Editing a minibinder against a bacterial ArsR family regulator

A tryptophan in a loop, accompanied by methionines and phenylalanines, marks the site studied here on a bacterial transcriptional regulator of the ArsR family. The binder was a helical miniprotein of 66 residues. All structures and binding outcomes below came from computation, not measurement.

Target sequence: MRPDGPRHSYELYIRASAGAVWAVLTDDAKTPLYQHFNMRSQSEFRVGGAVSWLMGEMTAVAGVIEEFVPPARMVMRFRALWSPEVAADKPSRVTWELTPLAENACRLRLIHDDFGGETATAATVTDGWPEALSRLKTLVETGEPFFLPARG

Starting binder: MKEYLPYFTEEEKADLKANKDILREAKKAGKSEEWAERAKPLPSKYFLYRFAAENADEFLKALEEE

The predicted pose of the binder on its target:
């Protein structure tokens, strides 16, 4: 077992410039168009800046930006608050990396790690990241958001 | 509020409607987390159930209009 818990890593290729993807990632008005549960965000995009992800007025994630290198890299300390179990966990780390590959193509990599063990947060974030990243890719490539309803 | 309805299954929506008085009272009593325990067979739903209780009047109105 890794002492710091799992390292979740997602990588996808997007038919857009790194700048275009970065513009969406750093625009709080766009967050509800791609993020899990259509959550909105309030962010101070600078090192030391606070980040909140919310459903209505309820805070699901509280974070702090640890690195901010436009248009290529952002690192956020991630405190999950959506249940009592995750709220008791150590804050973890989310890294966004964009690599330009061509004028209209880039690679996006998201790494979620530093959980401090096999935490409830580590176990539950895998439910959301693939959906959110897929929605982000579609939004940037087509200008059109999409949504996946609950399955019964 | 309508943008959150699709995250609930039809069974969950029926549960919310069947328990509308309890849902409305949970916010008033500060017991939205106790209400959210109903979601524990599906732990990913805890936050949604809590949200429904915190916004009960608006949420139930949206369900009636659906």

At the start, the binder's first helix set Tyr4 against target Met55, Pro6 against target Phe147 and Pro149, and Tyr7 against target Phe37, Asn38 and Phe147. Its fourth helix covered target Met55, Met58 and Trp82, chiefly with Phe47 and Phe51. Each round edited the parent, meaning the best design so far, and was judged against it.

Round 1. Y4F/F51E ranked worse, and the parent was kept. Binder Tyr4 had rested on target Met55, and binder Phe51 on Met55 and Met58, but the variant could not be placed with confidence. A charged glutamate is a poor match for methionines, although its effect could not be separated from the loss of the tyrosine hydroxyl.

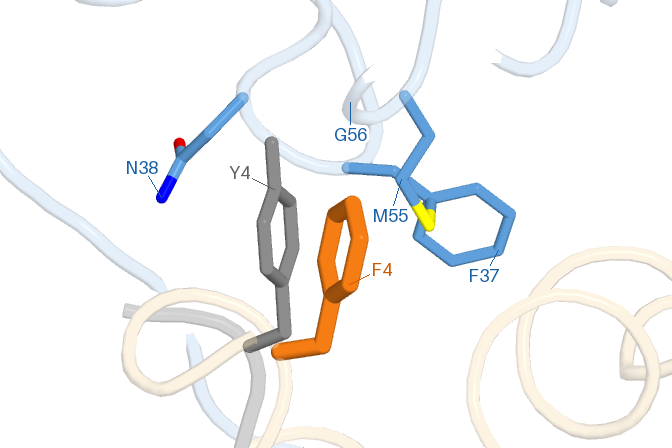
Y4F near target Phe37, Asn38, Met55 and Gly56, with the variant laid onto the earlier pose; in close-ups the old side chain is gray, the new one orange and the target's residues blue. These views use one predicted model apiece and draw its polar contacts as dashes; the text follows the consensus of the predictions, so the two can differ.

Round 2. Y7F/F47M/F51M was a better predicted binder and became the parent. In the binder, Phe7 still lay on target Phe37 and Asn38 but lacked the tyrosine's hydrogen bonds. Met47 kept target Met55, Met58 and Trp82, exchanging Thr59 and Ala60 for Phe37 and Met39, while Met51 retained the phenylalanine's partners. Binder Arg50 gained hydrogen bonds to the backbone of target Leu81 and Trp82, and binder Glu33 reached target Pro84. Flexible methionines may have fitted this greasy surface better than rigid rings, but no single edit could be credited.

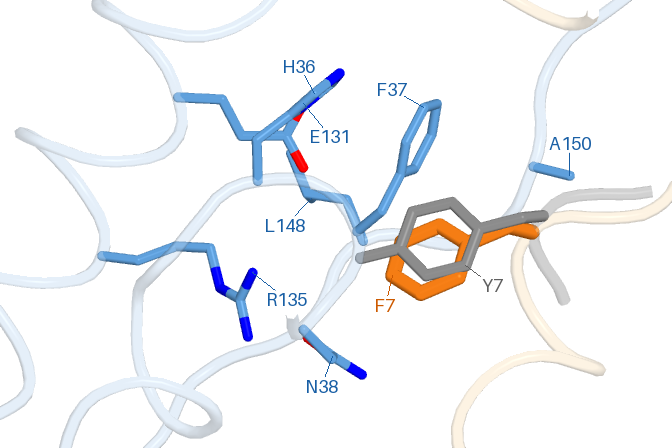
Y7F with target His36, Phe37, Asn38, Glu131, Arg135, Leu148 and Ala150.

Round 3. E33Q had a negative predicted effect and was dropped. Glu33, in the binder's third helix, had leaned on target Pro84. The variant docked differently, with Gln33 only grazing target Val64. Since the two side chains are similar in size, the charge may have helped favor the parent's orientation.

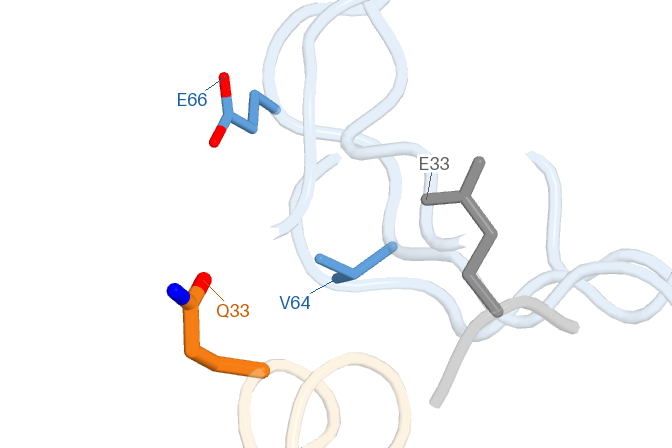
E33Q near target Val64 and Glu66, with the old binder laid onto the new pose.

Round 4. Y4T was far less likely to bind, by the model, so Tyr4 stayed. In the parent its ring lay against target Asn38 and Met55; with threonine, no reliable pose emerged. A short, branched side chain probably could not cover the same surface, and it also suits a helix less well.

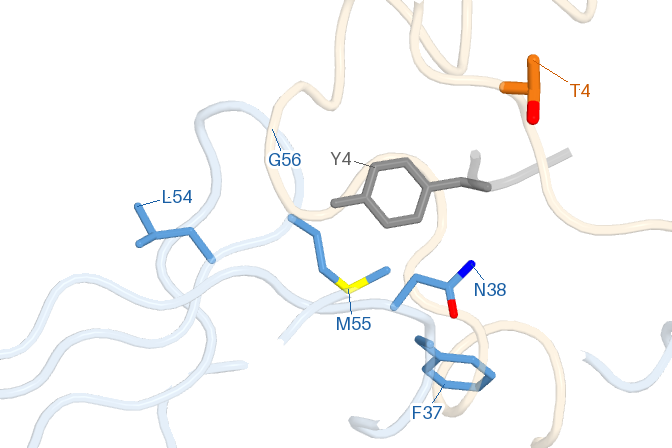
Y4T by target Phe37, Asn38, Leu54, Met55 and Gly56, with the variant laid onto the earlier pose.

Round 5. M1Y brought a large predicted loss and was discarded. Met1, at the binder's amino terminus, had only brushed target Gly56, yet the tyrosine variant had no dependable placement. So light a contact did not explain the size of the loss.

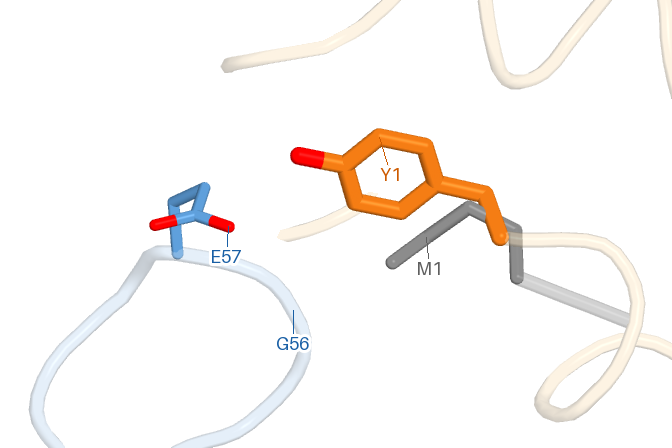
M1Y beside target Gly56 and Glu57.

Round 6. N55H was a poorer predicted binder and was not kept. Asn55, in the binder's fourth helix, had hydrogen-bonded to the backbone of target Met55 and Glu57 while resting on Gly56. His55 made no lasting contact. Binder Met47 shifted from target Phe37 toward Thr59 and Ala60, and binder Arg50 lost its bond to target Leu81. The compact amide seemed to match this loop's backbone in a way the bulkier ring could not.

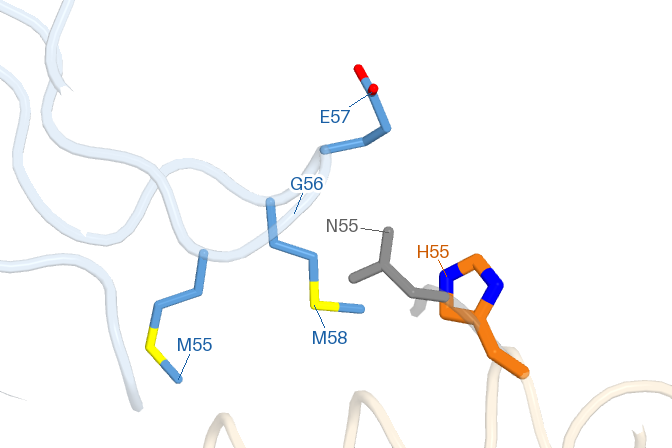
N55H with target Met55, Gly56, Glu57 and Met58.

Round 7. L42N ranked far better and was carried forward. Leu42, in the loop before the binder's fourth helix, had scarcely met target Gly152, and Asn42 had no steady partner on the target, so the contacts did not account for the gain. Asparagine may have suited the loop's shape, or simply removed an exposed greasy side chain.

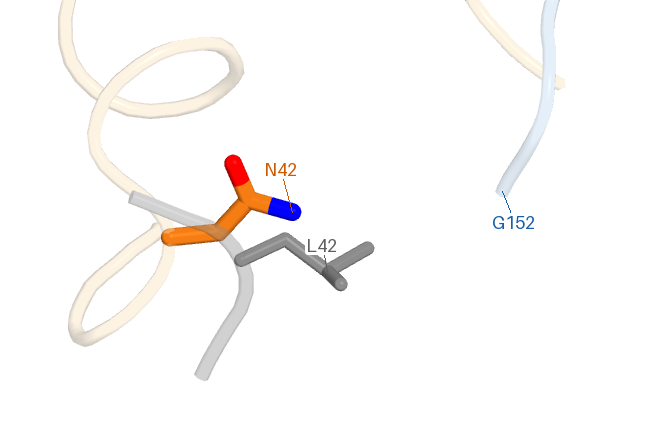
L42N near target Gly152.

Round 8. Y46F gave a predicted loss, leaving the parent unchanged. Either ring, in the binder's fourth helix, packed against target Ser83 and Pro84, and binder Met47 even added a contact with target Met58. The contacts offered no clear cause, though the hydroxyl may have suited a partly solvent-exposed position.

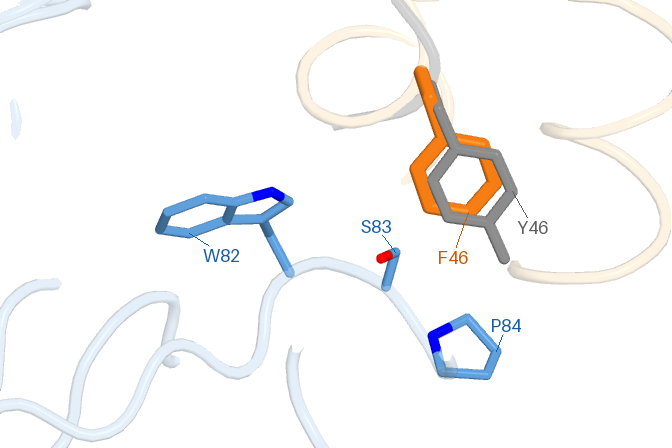
Y46F against target Trp82, Ser83 and Pro84.

Round 9. M1L/N42S was a much poorer predicted binder and was set aside. Binder Met1 had barely reached target Gly56, binder Asn42 had held no stable contact, and the variant's pose was uncertain. Either edit could have been responsible, perhaps through the binder's own conformation.

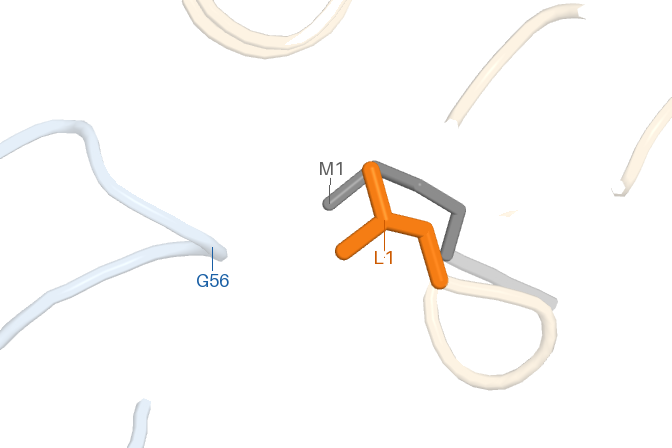
M1L beside target Gly56.

Round 10. M1L/Y46S/R50F ranked far worse and was not adopted. No trustworthy pose was found. Besides replacing the lightly engaged Met1, the edits removed the binder ring that had covered target Ser83 and Pro84, and the arginine that had lain on target Met58 and Trp82 while bonding to the backbone of Leu81 and Trp82. A phenylalanine side chain cannot donate those bonds, but the blame could not be divided among the edits.

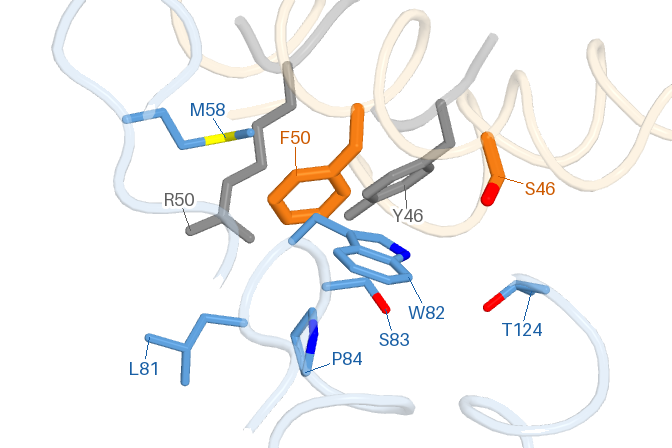
R50F and Y46S with target Met58, Leu81, Trp82, Ser83, Pro84 and Thr124.

Round 11. T9R had a strongly negative predicted effect, and Thr9 was retained. This binder loop residue had only skimmed target Ala150 and Gly152, and the arginine variant lacked a confident placement. The contacts said little about why. Threonines just ahead of a helix often cap it, a role that arginine would fill poorly.

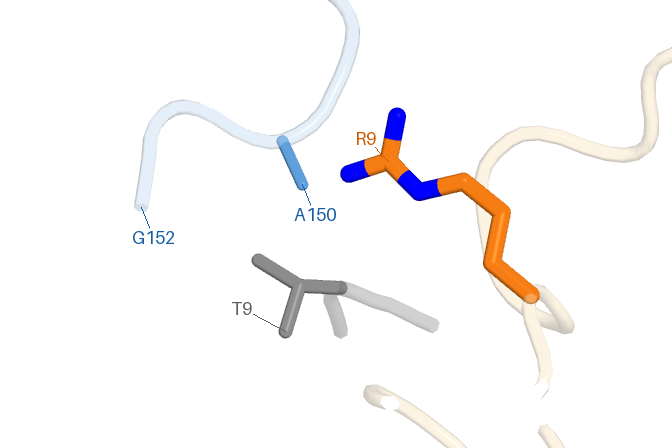
T9R near target Ala150 and Gly152, with the variant laid onto the earlier pose.

Round 12. By the model, E3R/F7I/M47I was much less likely to bind, and the parent stood. Binder Glu3 had made a backbone hydrogen bond to target Asn38, whereas Arg3 sat near the like charge of target Arg40. Binder Ile7 left target Phe37 and Asn38 for Phe147, Leu148 and Pro149, and binder Ile47 missed target Met39. The pose shifted, taking binder Tyr4 off target Met55. Charge repulsion and the stiffer, branched side chains could each have contributed.

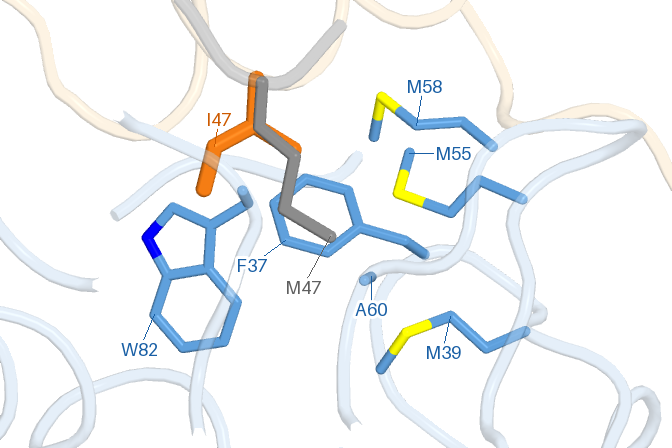
M47I among target Phe37, Met39, Met55, Met58, Ala60 and Trp82.

Round 13. F7M produced a large predicted loss and was rejected. Binder Met7 still touched target Phe37 and Asn38 and added Ala150. However, binder Pro6 lost its backbone hydrogen bond to Ala150, and binder Glu33 and Pro43 came away from target Pro84 and Thr124, respectively. This single edit suggested that the flat, rigid ring helped seat the whole binder, and that hydrophobicity alone was not enough.

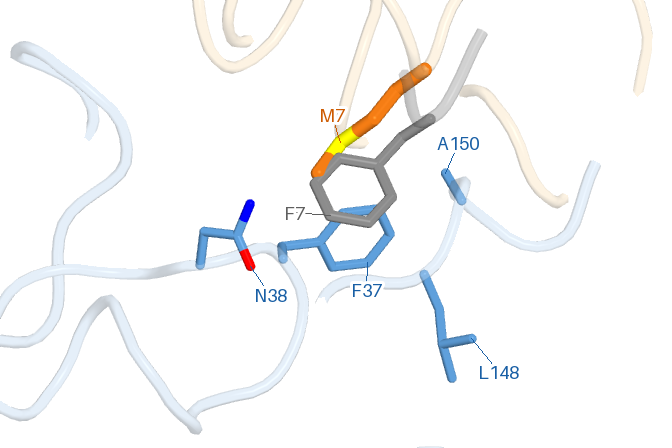
F7M with target Phe37, Asn38, Leu148 and Ala150.

Round 14. K20R/E54T gave a predicted gain and became the parent. Neither lysine nor arginine at position 20, in the binder's second helix, engaged the target steadily. Thr54, in the fourth helix, kept target Met58 and added Glu57, while binder Met47 also reached Met58. Removing a negative charge near Glu57 was a plausible benefit, but neither edit was tried alone.

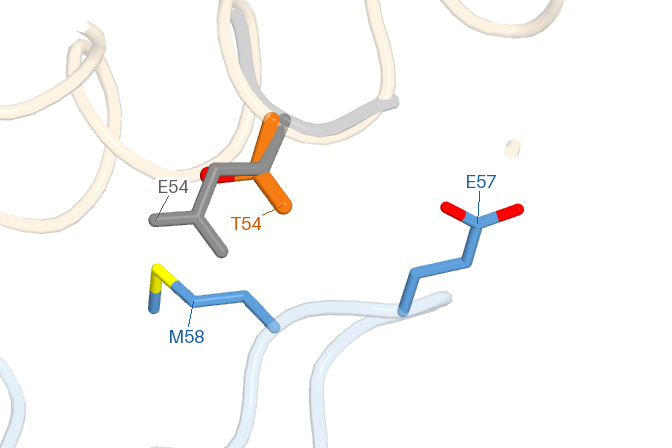
E54T against target Glu57 and Met58.

Round 15. F7L/K40E ranked much worse and went no further. Binder Phe7 had spanned target Phe37, Asn38 and Phe147, but Leu7 held only Phe37. Binder Lys40 had formed a salt bridge with target Glu85, which Glu40 could not replace. Binder Pro6 and Met47 also lost target Phe147 and Met39, respectively. Both the missing ring and the reversed charge were likely costs.

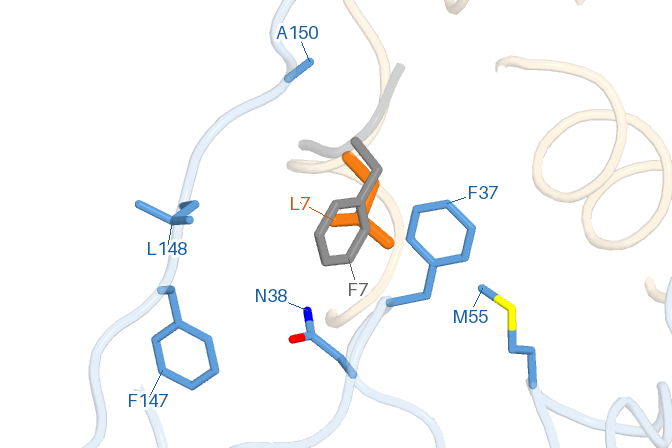
F7L with target Phe37, Asn38, Met55, Phe147, Leu148 and Ala150.

Round 16. M1S/N55D was a far poorer predicted binder, so the parent remained. Binder Ser1 lost methionine's faint touch on target Gly56. Binder Asp55 still bonded to the backbone of target Glu57 but no longer to that of Met55, and binder Met47 lost target Met39 and Met58. Aspartate lacks the amide's hydrogen-bond donor and brings a negative charge near Glu57, although the terminal edit may also have mattered.

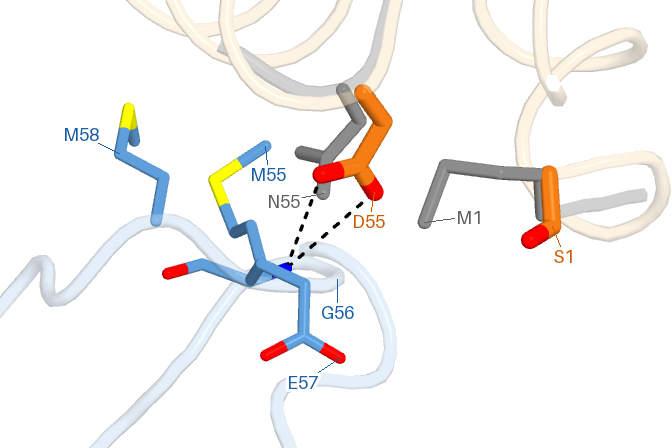
N55D and M1S by target Met55, Gly56, Glu57 and Met58.

The best design overall came from round 14 and carried Y7F/K20R/L42N/F47M/F51M/E54T. It ranked far better than the start, and its interface was predicted with confidence.

Final binder: MKEYLPFFTEEEKADLKANRDILREAKKAGKSEEWAERAKPNPSKYMLYRMAATNADEFLKALEEE

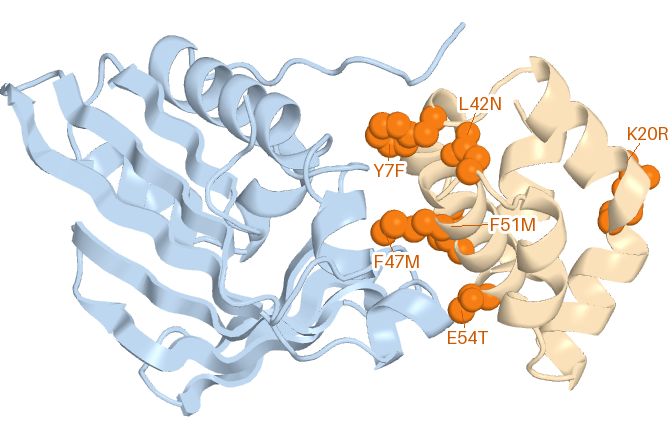
The whole final complex, with the target pale blue, the binder pale orange and the side chains that differ from the start as orange spheres.

For this target, the predictions favored a hydrophobic center with well-matched polar contacts around it. On the binder's first helix, that meant rings: Tyr4 on target Met55, also bonding to the Gly56 backbone, and Phe7 across target Phe37, Asn38 and Phe147. On the fourth helix, flexible Met47 and Met51, introduced together with Phe7, covered target Met55 and Met58, with Met47 extending to Phe37, Met39 and Trp82.

Around that center, the favored binder used Arg50 to bond to the backbone of target Leu81 and Trp82, and Asn55 to bond to that of Met55 and Glu57. Its Tyr46 and Glu33 rested on target Pro84, its Lys40 paired with target Glu85, and its neutral Thr54 lay beside target Glu57.

The predictions argued against threonine at binder position 4, a non-aromatic residue at 7, phenylalanine at 46 and histidine at 55. From combined edits only, they also cautioned against acidic residues at 40, 51 or 55 and a positive charge at 3. Finally, they favored keeping binder Met1, Thr9 and Asn42, which hardly touched the target yet sat where single edits changed the ranking greatly.